# Substitutions in a nanobody against a Herbaspirillum monooxygenase

The target is an antibiotic biosynthesis monooxygenase from an unclassified Herbaspirillum.

Target sequence: MSSSSASSTSAVVFRVDKFVVPAASLDAFITRLRYVHAILVDLPGSVQRHILSQIGGDGEFNVVTFLEWADIDAMTAAVTHVQKRFAEDGFDPKKMVADLGIRADQGFYQKA

Starting nanobody: EVQLVESGGGLVQAGGSLRLSCVASGITIRNHLMAWYRQPPGNERDWVATILGTRGYYADSVKGRFTVSRDNAKNTLYLQMNSLEPEDTATYYCWDFIKWIWGQGTLVTVSS

Co-folded model of the target and the binder:
């Protein structure tokens, strides 16, 4: 169910998750990320999706996911959809992150 | 141990009001993106409201009647429900997007 609160003209929102992924866990983690992004591609308000691997720099995060949503209502609806899909699959993303030794930094952003 | 515990549910007449609480322990929810969901009897869990910072976002079916808020000093998320309708009957859950965790739920029954 699509919904909006105070304003339907809210700016685009970005969800940027950054990960420290052990080398042994990379293939499994990237495979799961691709699966999740395939769910997101057709959802209303999905504007951009990227799974990024570090190719240089001094930063600690070797994997970053970048999601752009048309507004916060679209992002909230998408997360609700993913929660339902994970429940149906019996998948616990918190357990996967712990089992693979991944450290995560999740953030929500708007254009400055 | 991280827990979300909802309370404040009960039986209420149509047109009445209730305030639900979700007390977090083992985490600080100050900057977390959090939400309320509800599961009507015999139905799937539906999104109700999301809070980011101090700003709330609402499903169309509850907009204008429900208000989500957070008391950082008490580490508690609230849902103020006014003008309740029989269709609002459900088990209400709080959800933390950062920790990927549900509360146990609190039952709200709205009688006509």
């Amino acid at each position: 169910m699509s919904s909006s609160s105070a304003s339907s003209t809210s700016a685009v929102v970005f969800r940027v998750d950054k990960f420290v992924v052990p080398a042994a866990s990379l293939d499994a983690f990237i495979t799961r990320l691709r699966y999740v992004h395939a769910i997101l591609v057709d959802l209303p308000g999905s504007v951009q999706r990227h799974i990024l691997s570090q190719i240089g720099g001094d930063g600690e995060f070797n994997v970053v996911t970048f999601l752009e949503w048309a507004d916060i209502d679209a992002m909230t609806a998408a997360v609700t959809h993913v929660q339902k899909r994970f429940a149906e699959d019996g998948f616990d993303p918190k357990k996967m992150v712990a089992d693979l030794g991944i450290r995560a930094d999740q953030g929500f952003y708007q254009k400055a | 141990e991280v827990q979300l515990v909802e309370s404040g549910g009960g039986l209420v007449q149509a047109g009445g009001s209730l305030r639900l609480s979700c007390v977090a322990s083992g985490i600080t929810i100050r900057n977390h993106l959090m939400a309320w969901y509800r599961q009507p009897p015999g139905n799937e869990r539906d999104w109700v409201a999301t809070i980011l910072g101090t700003r709330g976002y609402y499903a169309d079916s509850v907009k204008g009647r429900f208000t989500v808020s957070r008391d950082n000093a008490k580490n508690t998320l609230y849902l103020q429900m006014n003008s309740l309708e029989p269709e609002d009957t459900a088990t209400y859950y709080c959800w933390d997007f950062i920790k990927w965790i549900w509360g146990q739920g609190t039952l709200v029954t709205v009688s006509s």

All structures and binding effects described here are computed predictions, not measurements.

## Y57D+I98F

The first candidate, Y57D+I98F, is far less likely to bind than the starting template, by the model. In the template, Y57 of CDR2 rests against target I72, and I98 of CDR3 lies on the target's strand residues Q106 and F108. The candidate has no reliable placement, so the effects of the new charge and the bulkier ring cannot be separated.

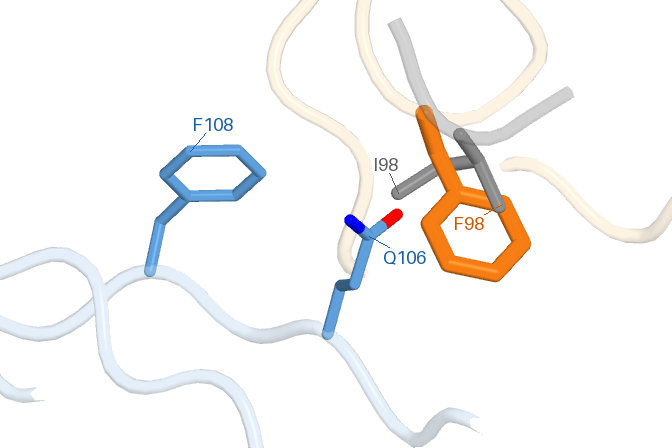
I98F beside target Q106 and F108, with the old side chain gray, the new one orange and target residues blue. Throughout, dashed lines are the polar contacts of just the one model drawn; the text goes by what most predictions agree on, which may be fewer bonds.

## Y57F

On its own, Y57F is predicted to be harmful. Phenylalanine keeps the ring that meets target I72 and lacks only the hydroxyl, yet the binding arrangement becomes uncertain. A polar group may therefore be useful here.

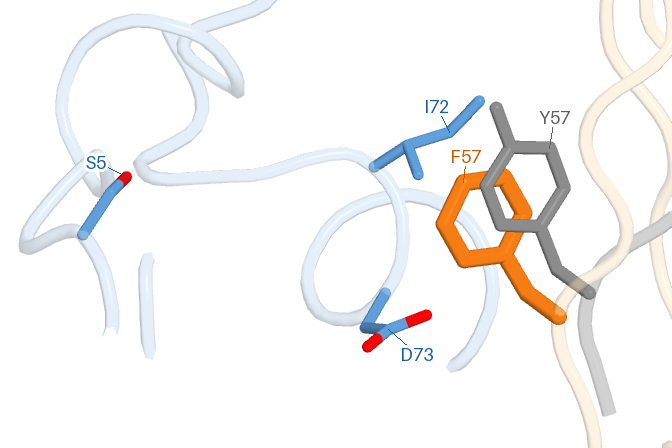
Y57F with target S5, I72 and D73.

## I98N+W100F

Together, I98N+W100F are predicted to be very harmful. The template's I98 contacts target Q106 and F108, while its W100 spans target Q83, F86 and P93. A polar amide and a smaller ring plausibly bury less of this surface, though the model gives no dependable complex to confirm it.

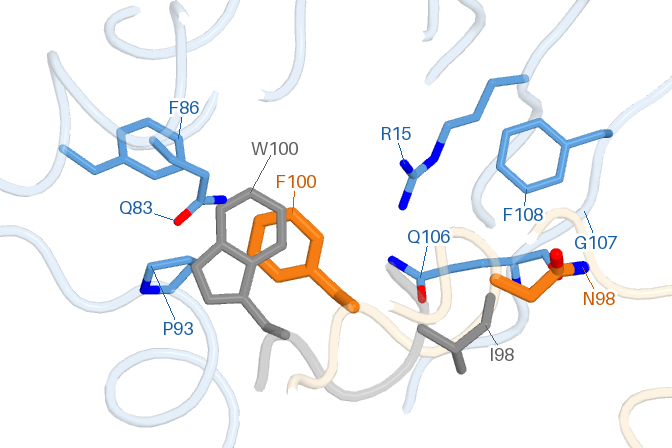
I98N+W100F among target residues including Q83, F86, P93, Q106 and F108.

## R30K+L33P

The CDR1 pair R30K+L33P is predicted to be helpful and becomes the template. Neither arginine nor lysine at binder position 30 holds a lasting contact. L33 touched target M75 and F108, whereas P33 keeps only F108, and binder F97 now reaches M75. The compact proline may leave room for that ring, but neither substitution is tested alone.

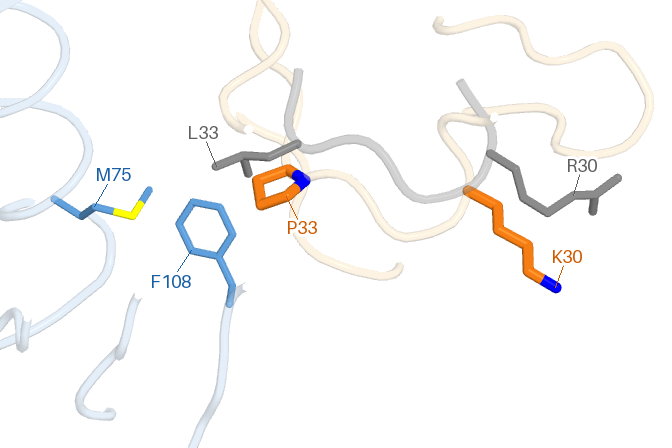
R30K+L33P with target M75 and F108.

## R55A+Y57D

With R55A+Y57D, the model finds binding much less likely. Template R55 hydrogen-bonds to target T9 and the backbone of S7, and binder Y57 leans on target S8 and I72. The candidate cannot be placed with confidence, perhaps because alanine cannot make those bonds and aspartate offers little packing surface.

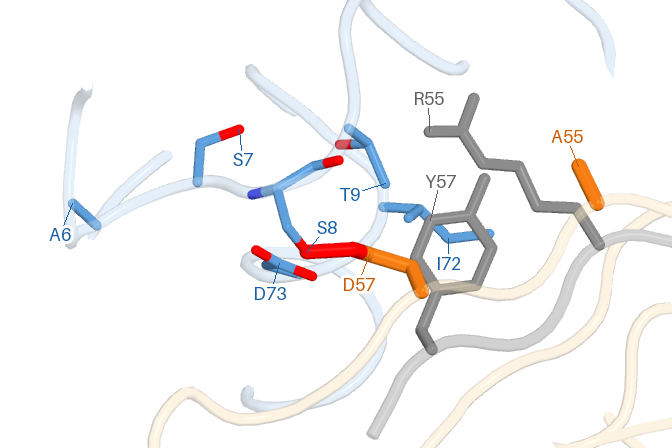
R55A+Y57D near target A6 through T9, I72 and D73.

## I101Q

I101Q, in CDR3, makes binding more likely by the model and is carried forward. The isoleucine lay against target K94; glutamine only grazes it, and binder I98 gains contact with target G107. A polar side chain may be a better neighbor for the charged lysine.

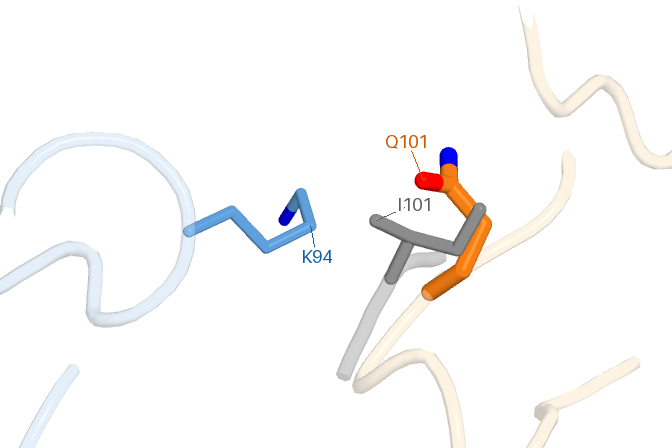
I101Q next to target K94.

## L52V+W95L

The model predicts L52V+W95L to be strongly harmful. In the template, binder L52 meets target I72, and binder W95 covers the target's helical V79 and Q83. Both replacements are hydrophobic but smaller, and no trustworthy complex emerges, suggesting that reach matters at one or both positions.

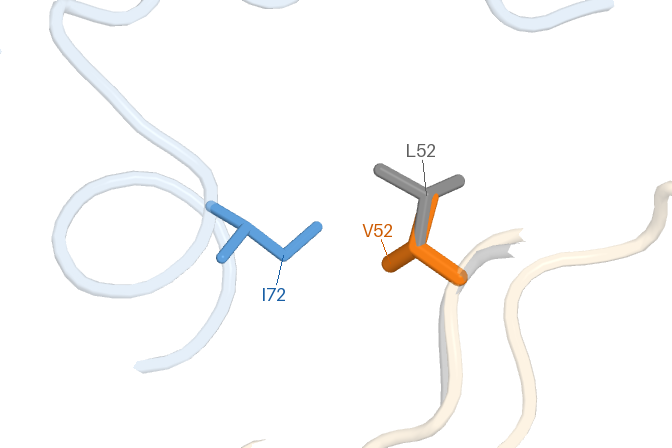
L52V overlaid on the template's pose, beside target I72.

## P33R

P33R leaves the nanobody far less likely to bind, by the model. Proline sits against target F108, and a long, charged arginine probably fits poorly beside that aromatic ring. The candidate has no well-defined binding position.

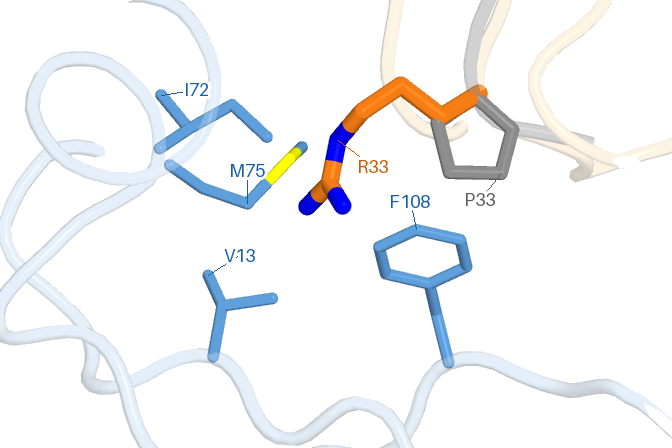
P33R overlaid on the template's pose, with target V13, I72, M75 and F108.

## T50Q+R55E

In CDR2, T50Q+R55E is predicted to be very harmful. Template T50 both touches target I72 and hydrogen-bonds to target T76, while binder R55 now only brushes target T9. Losing threonine's close fit could matter, but without a reliable complex the charge reversal cannot be excluded.

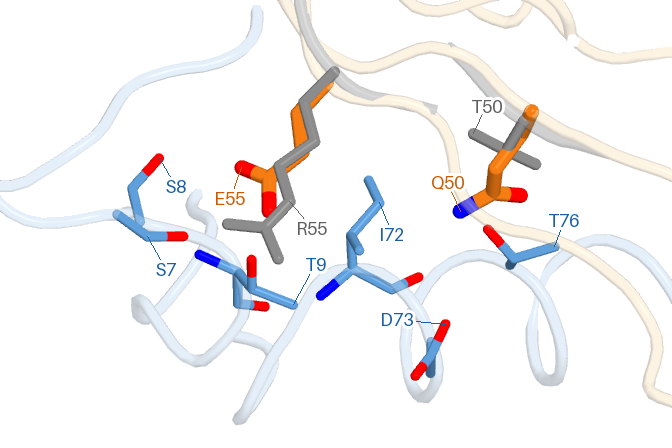
T50Q+R55E overlaid on the template's pose, near target residues including T9, I72, D73 and T76.

## F97V+I98L

The candidate F97V+I98L is much less likely to bind, by the model. Template F97 contacts target M75, T76, V79 and F108, but valine keeps only V79. Leucine at binder position 98 retains target F108 and loses Q106 and G107, and both positions lose their backbone hydrogen bonds to target R15.

The nanobody shifts, separating its Y37 from target T80 and Q83. New contacts, including a salt bridge from binder R55 to target D73, apparently do not compensate.

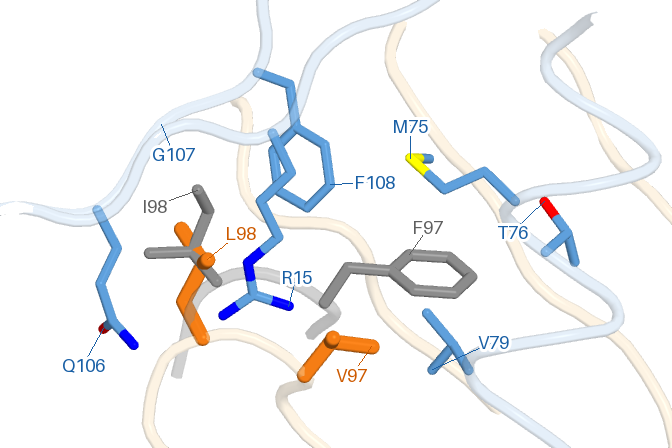
F97V+I98L with target R15, M75, T76, V79 and Q106 through F108.

## R55N

R55N is predicted to be harmless but brings no gain, so the template stays. Arginine's faint contact with target T9 disappears, and asparagine finds no regular partner. That contact seems to contribute little.

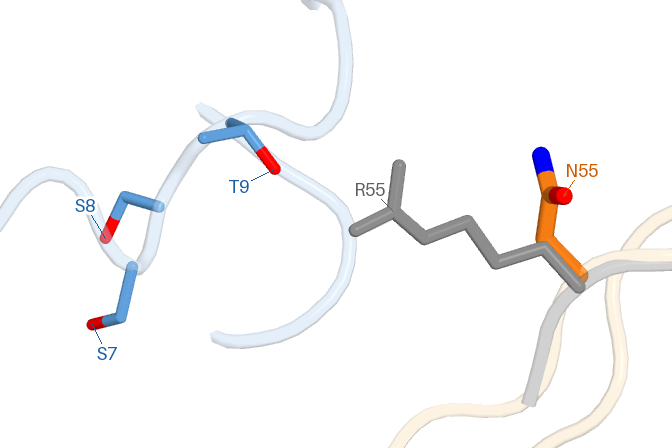
R55N beside target S7, S8 and T9.

## W95E

W95E is predicted to be severely harmful. Tryptophan lays a broad ring over target V79 and Q83. Glutamate would remove that cover and bring a charge near the valine, which may explain why the model settles on no clear complex.

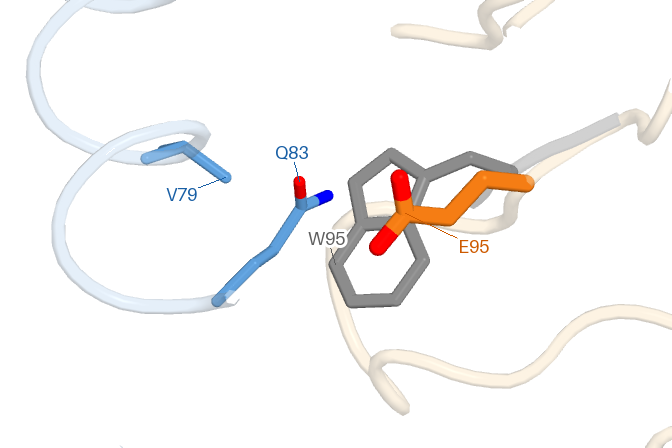
W95E overlaid on the template's pose, with target V79 and Q83.

## F97Q

By the model, binding is far less likely after F97Q. Glutamine keeps target V79 but loses the ring's contacts with target M75, T76 and F108. The backbone bonds from binder positions 97 and 98 to target R15 also go, although binder Q101 gains a hydrogen bond to target K94. The ring appears both to fill the space between helix and strand and to position the loop.

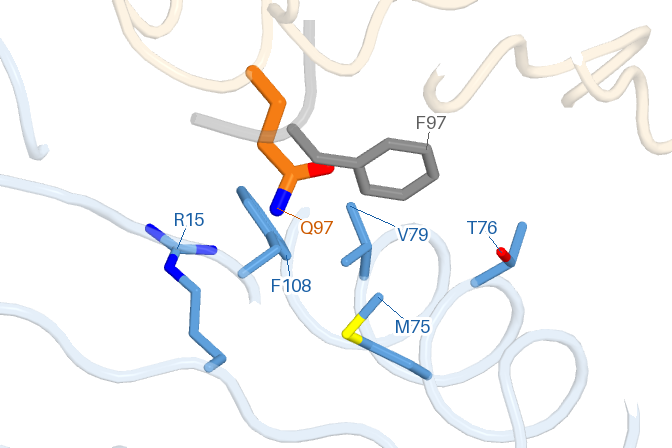
F97Q among target R15, M75, T76, V79 and F108.

## W95S

The substitution W95S is predicted to be highly harmful. Serine is too small to replace tryptophan over target V79 and Q83, and the placement is uncertain. Since a neutral residue also fares badly, lost bulk explains this position better than charge alone.

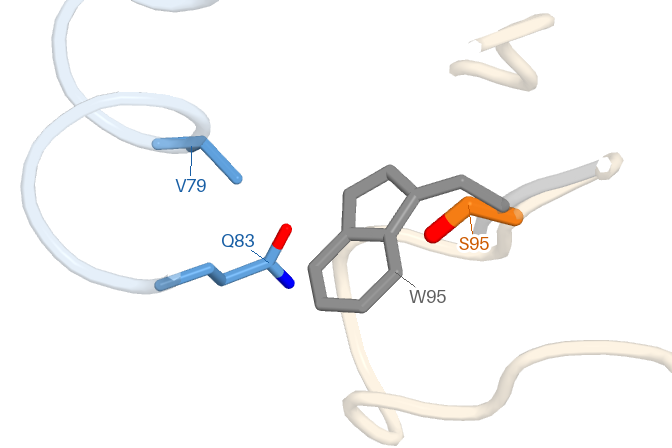
W95S facing target V79 and Q83.

## R55D+K99E

R55D+K99E is more likely to bind, by the model, and becomes the template. Binder K99 made only glancing contact with target K94 and Q106, whereas E99 forms a salt bridge with K94. D55 gives up arginine's light touch on target T9. Binder I98 loses target G107 and its backbone bond to R15, and binder W100 loses its backbone bond to target K94.

Turning like charges into an opposite pair plausibly outweighs those losses, although K99E is not tested alone.

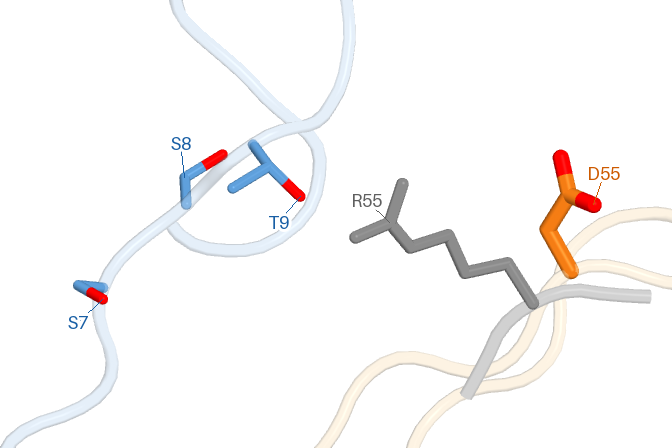
R55D near target S7, S8 and T9.

## Y57H

Y57H is predicted to be helpful and joins the template. Histidine preserves the ring contact with target I72 and adds a hydrogen bond to neighboring D73. This position seems to favor a ring and a polar group together, whereas phenylalanine and aspartate each supply only one.

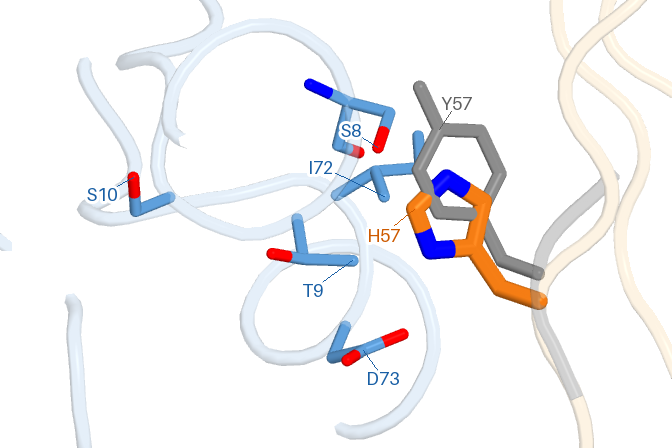
Y57H with target S8, S10, T9, I72 and D73.

## P33Y+D55L

The model rates P33Y+D55L as much less likely to bind. Tyrosine keeps proline's contact with target F108, adds M75 and hydrogen-bonds to target T76, while binder position 55 remains unengaged. However, binder T50 loses its bond to T76, and binder Y37 and W95 lose packing against target Q83 and V79, respectively. The large ring may win its contacts at its neighbors' expense, though an exposed leucine could also contribute.

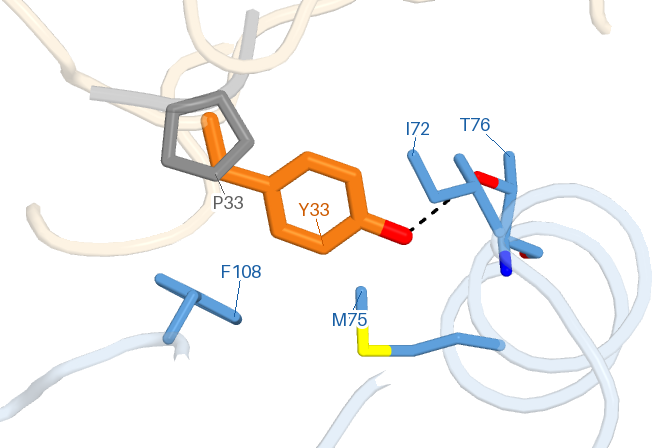
P33Y among target I72, M75, T76 and F108.

## T50Q

Taken alone, T50Q is predicted to be harmful and is not kept. Glutamine still hydrogen-bonds to target T76, but rests against it in place of I72. Binder F97 meanwhile trades target T76 for F108. The shorter, branched threonine probably fits this helix face better.

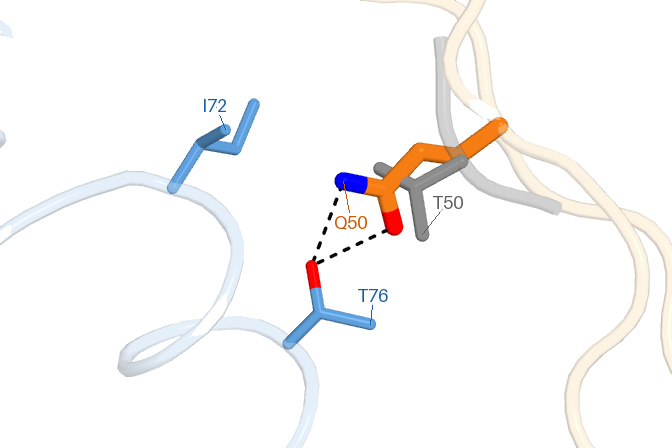
T50Q beside target I72 and T76.

## The final design

The best design carries R30K+L33P+R55D+Y57H+K99E+I101Q. By the model, it is far more likely to bind than the starting nanobody, and its interface is predicted with confidence.

Final sequence: EVQLVESGGGLVQAGGSLRLSCVASGITIKNHPMAWYRQPPGNERDWVATILGTDGHYADSVKGRFTVSRDNAKNTLYLQMNSLEPEDTATYYCWDFIEWQWGQGTLVTVSS

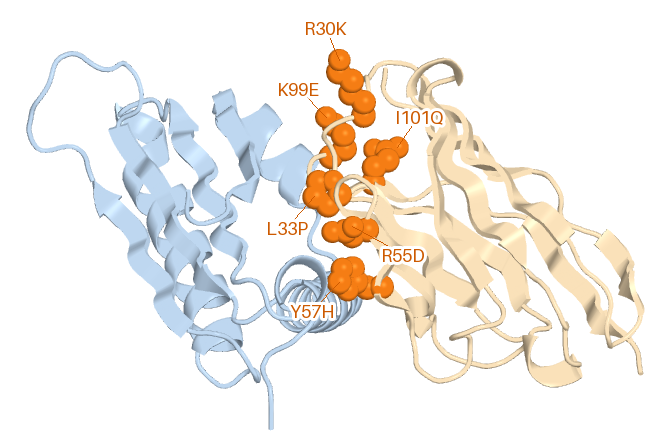
The final complex, with the target pale blue, the binder pale orange and side chains that differ from the start as orange spheres.

## What this target wants from a binder

The predictions favor a large hydrophobic surface in CDR3: W95 over target V79 and Q83, and F97 against target M75, T76 and V79. They also support keeping I98 on target Q106 and F108 and W100 by target F86 and P93, although these two change only in paired substitutions.

Around that core, they favor compact binder residues, P33 at target F108 and T50 at target I72 and T76, with binder L52 alongside. At the edges, the preferred design has a polar ring, H57, for target I72 and D73, and acidic E99 and polar Q101 for target K94. Framework residues Y37, E44, W47 and W102 also contact the target's helical surface but are never varied, while binder positions 30 and 55 end with no stable contact.

The predictions argue against smaller or polar replacements at binder positions 95 and 97, bulky residues at 33, a longer side chain at 50, and loss of either the ring or its polarity at 57.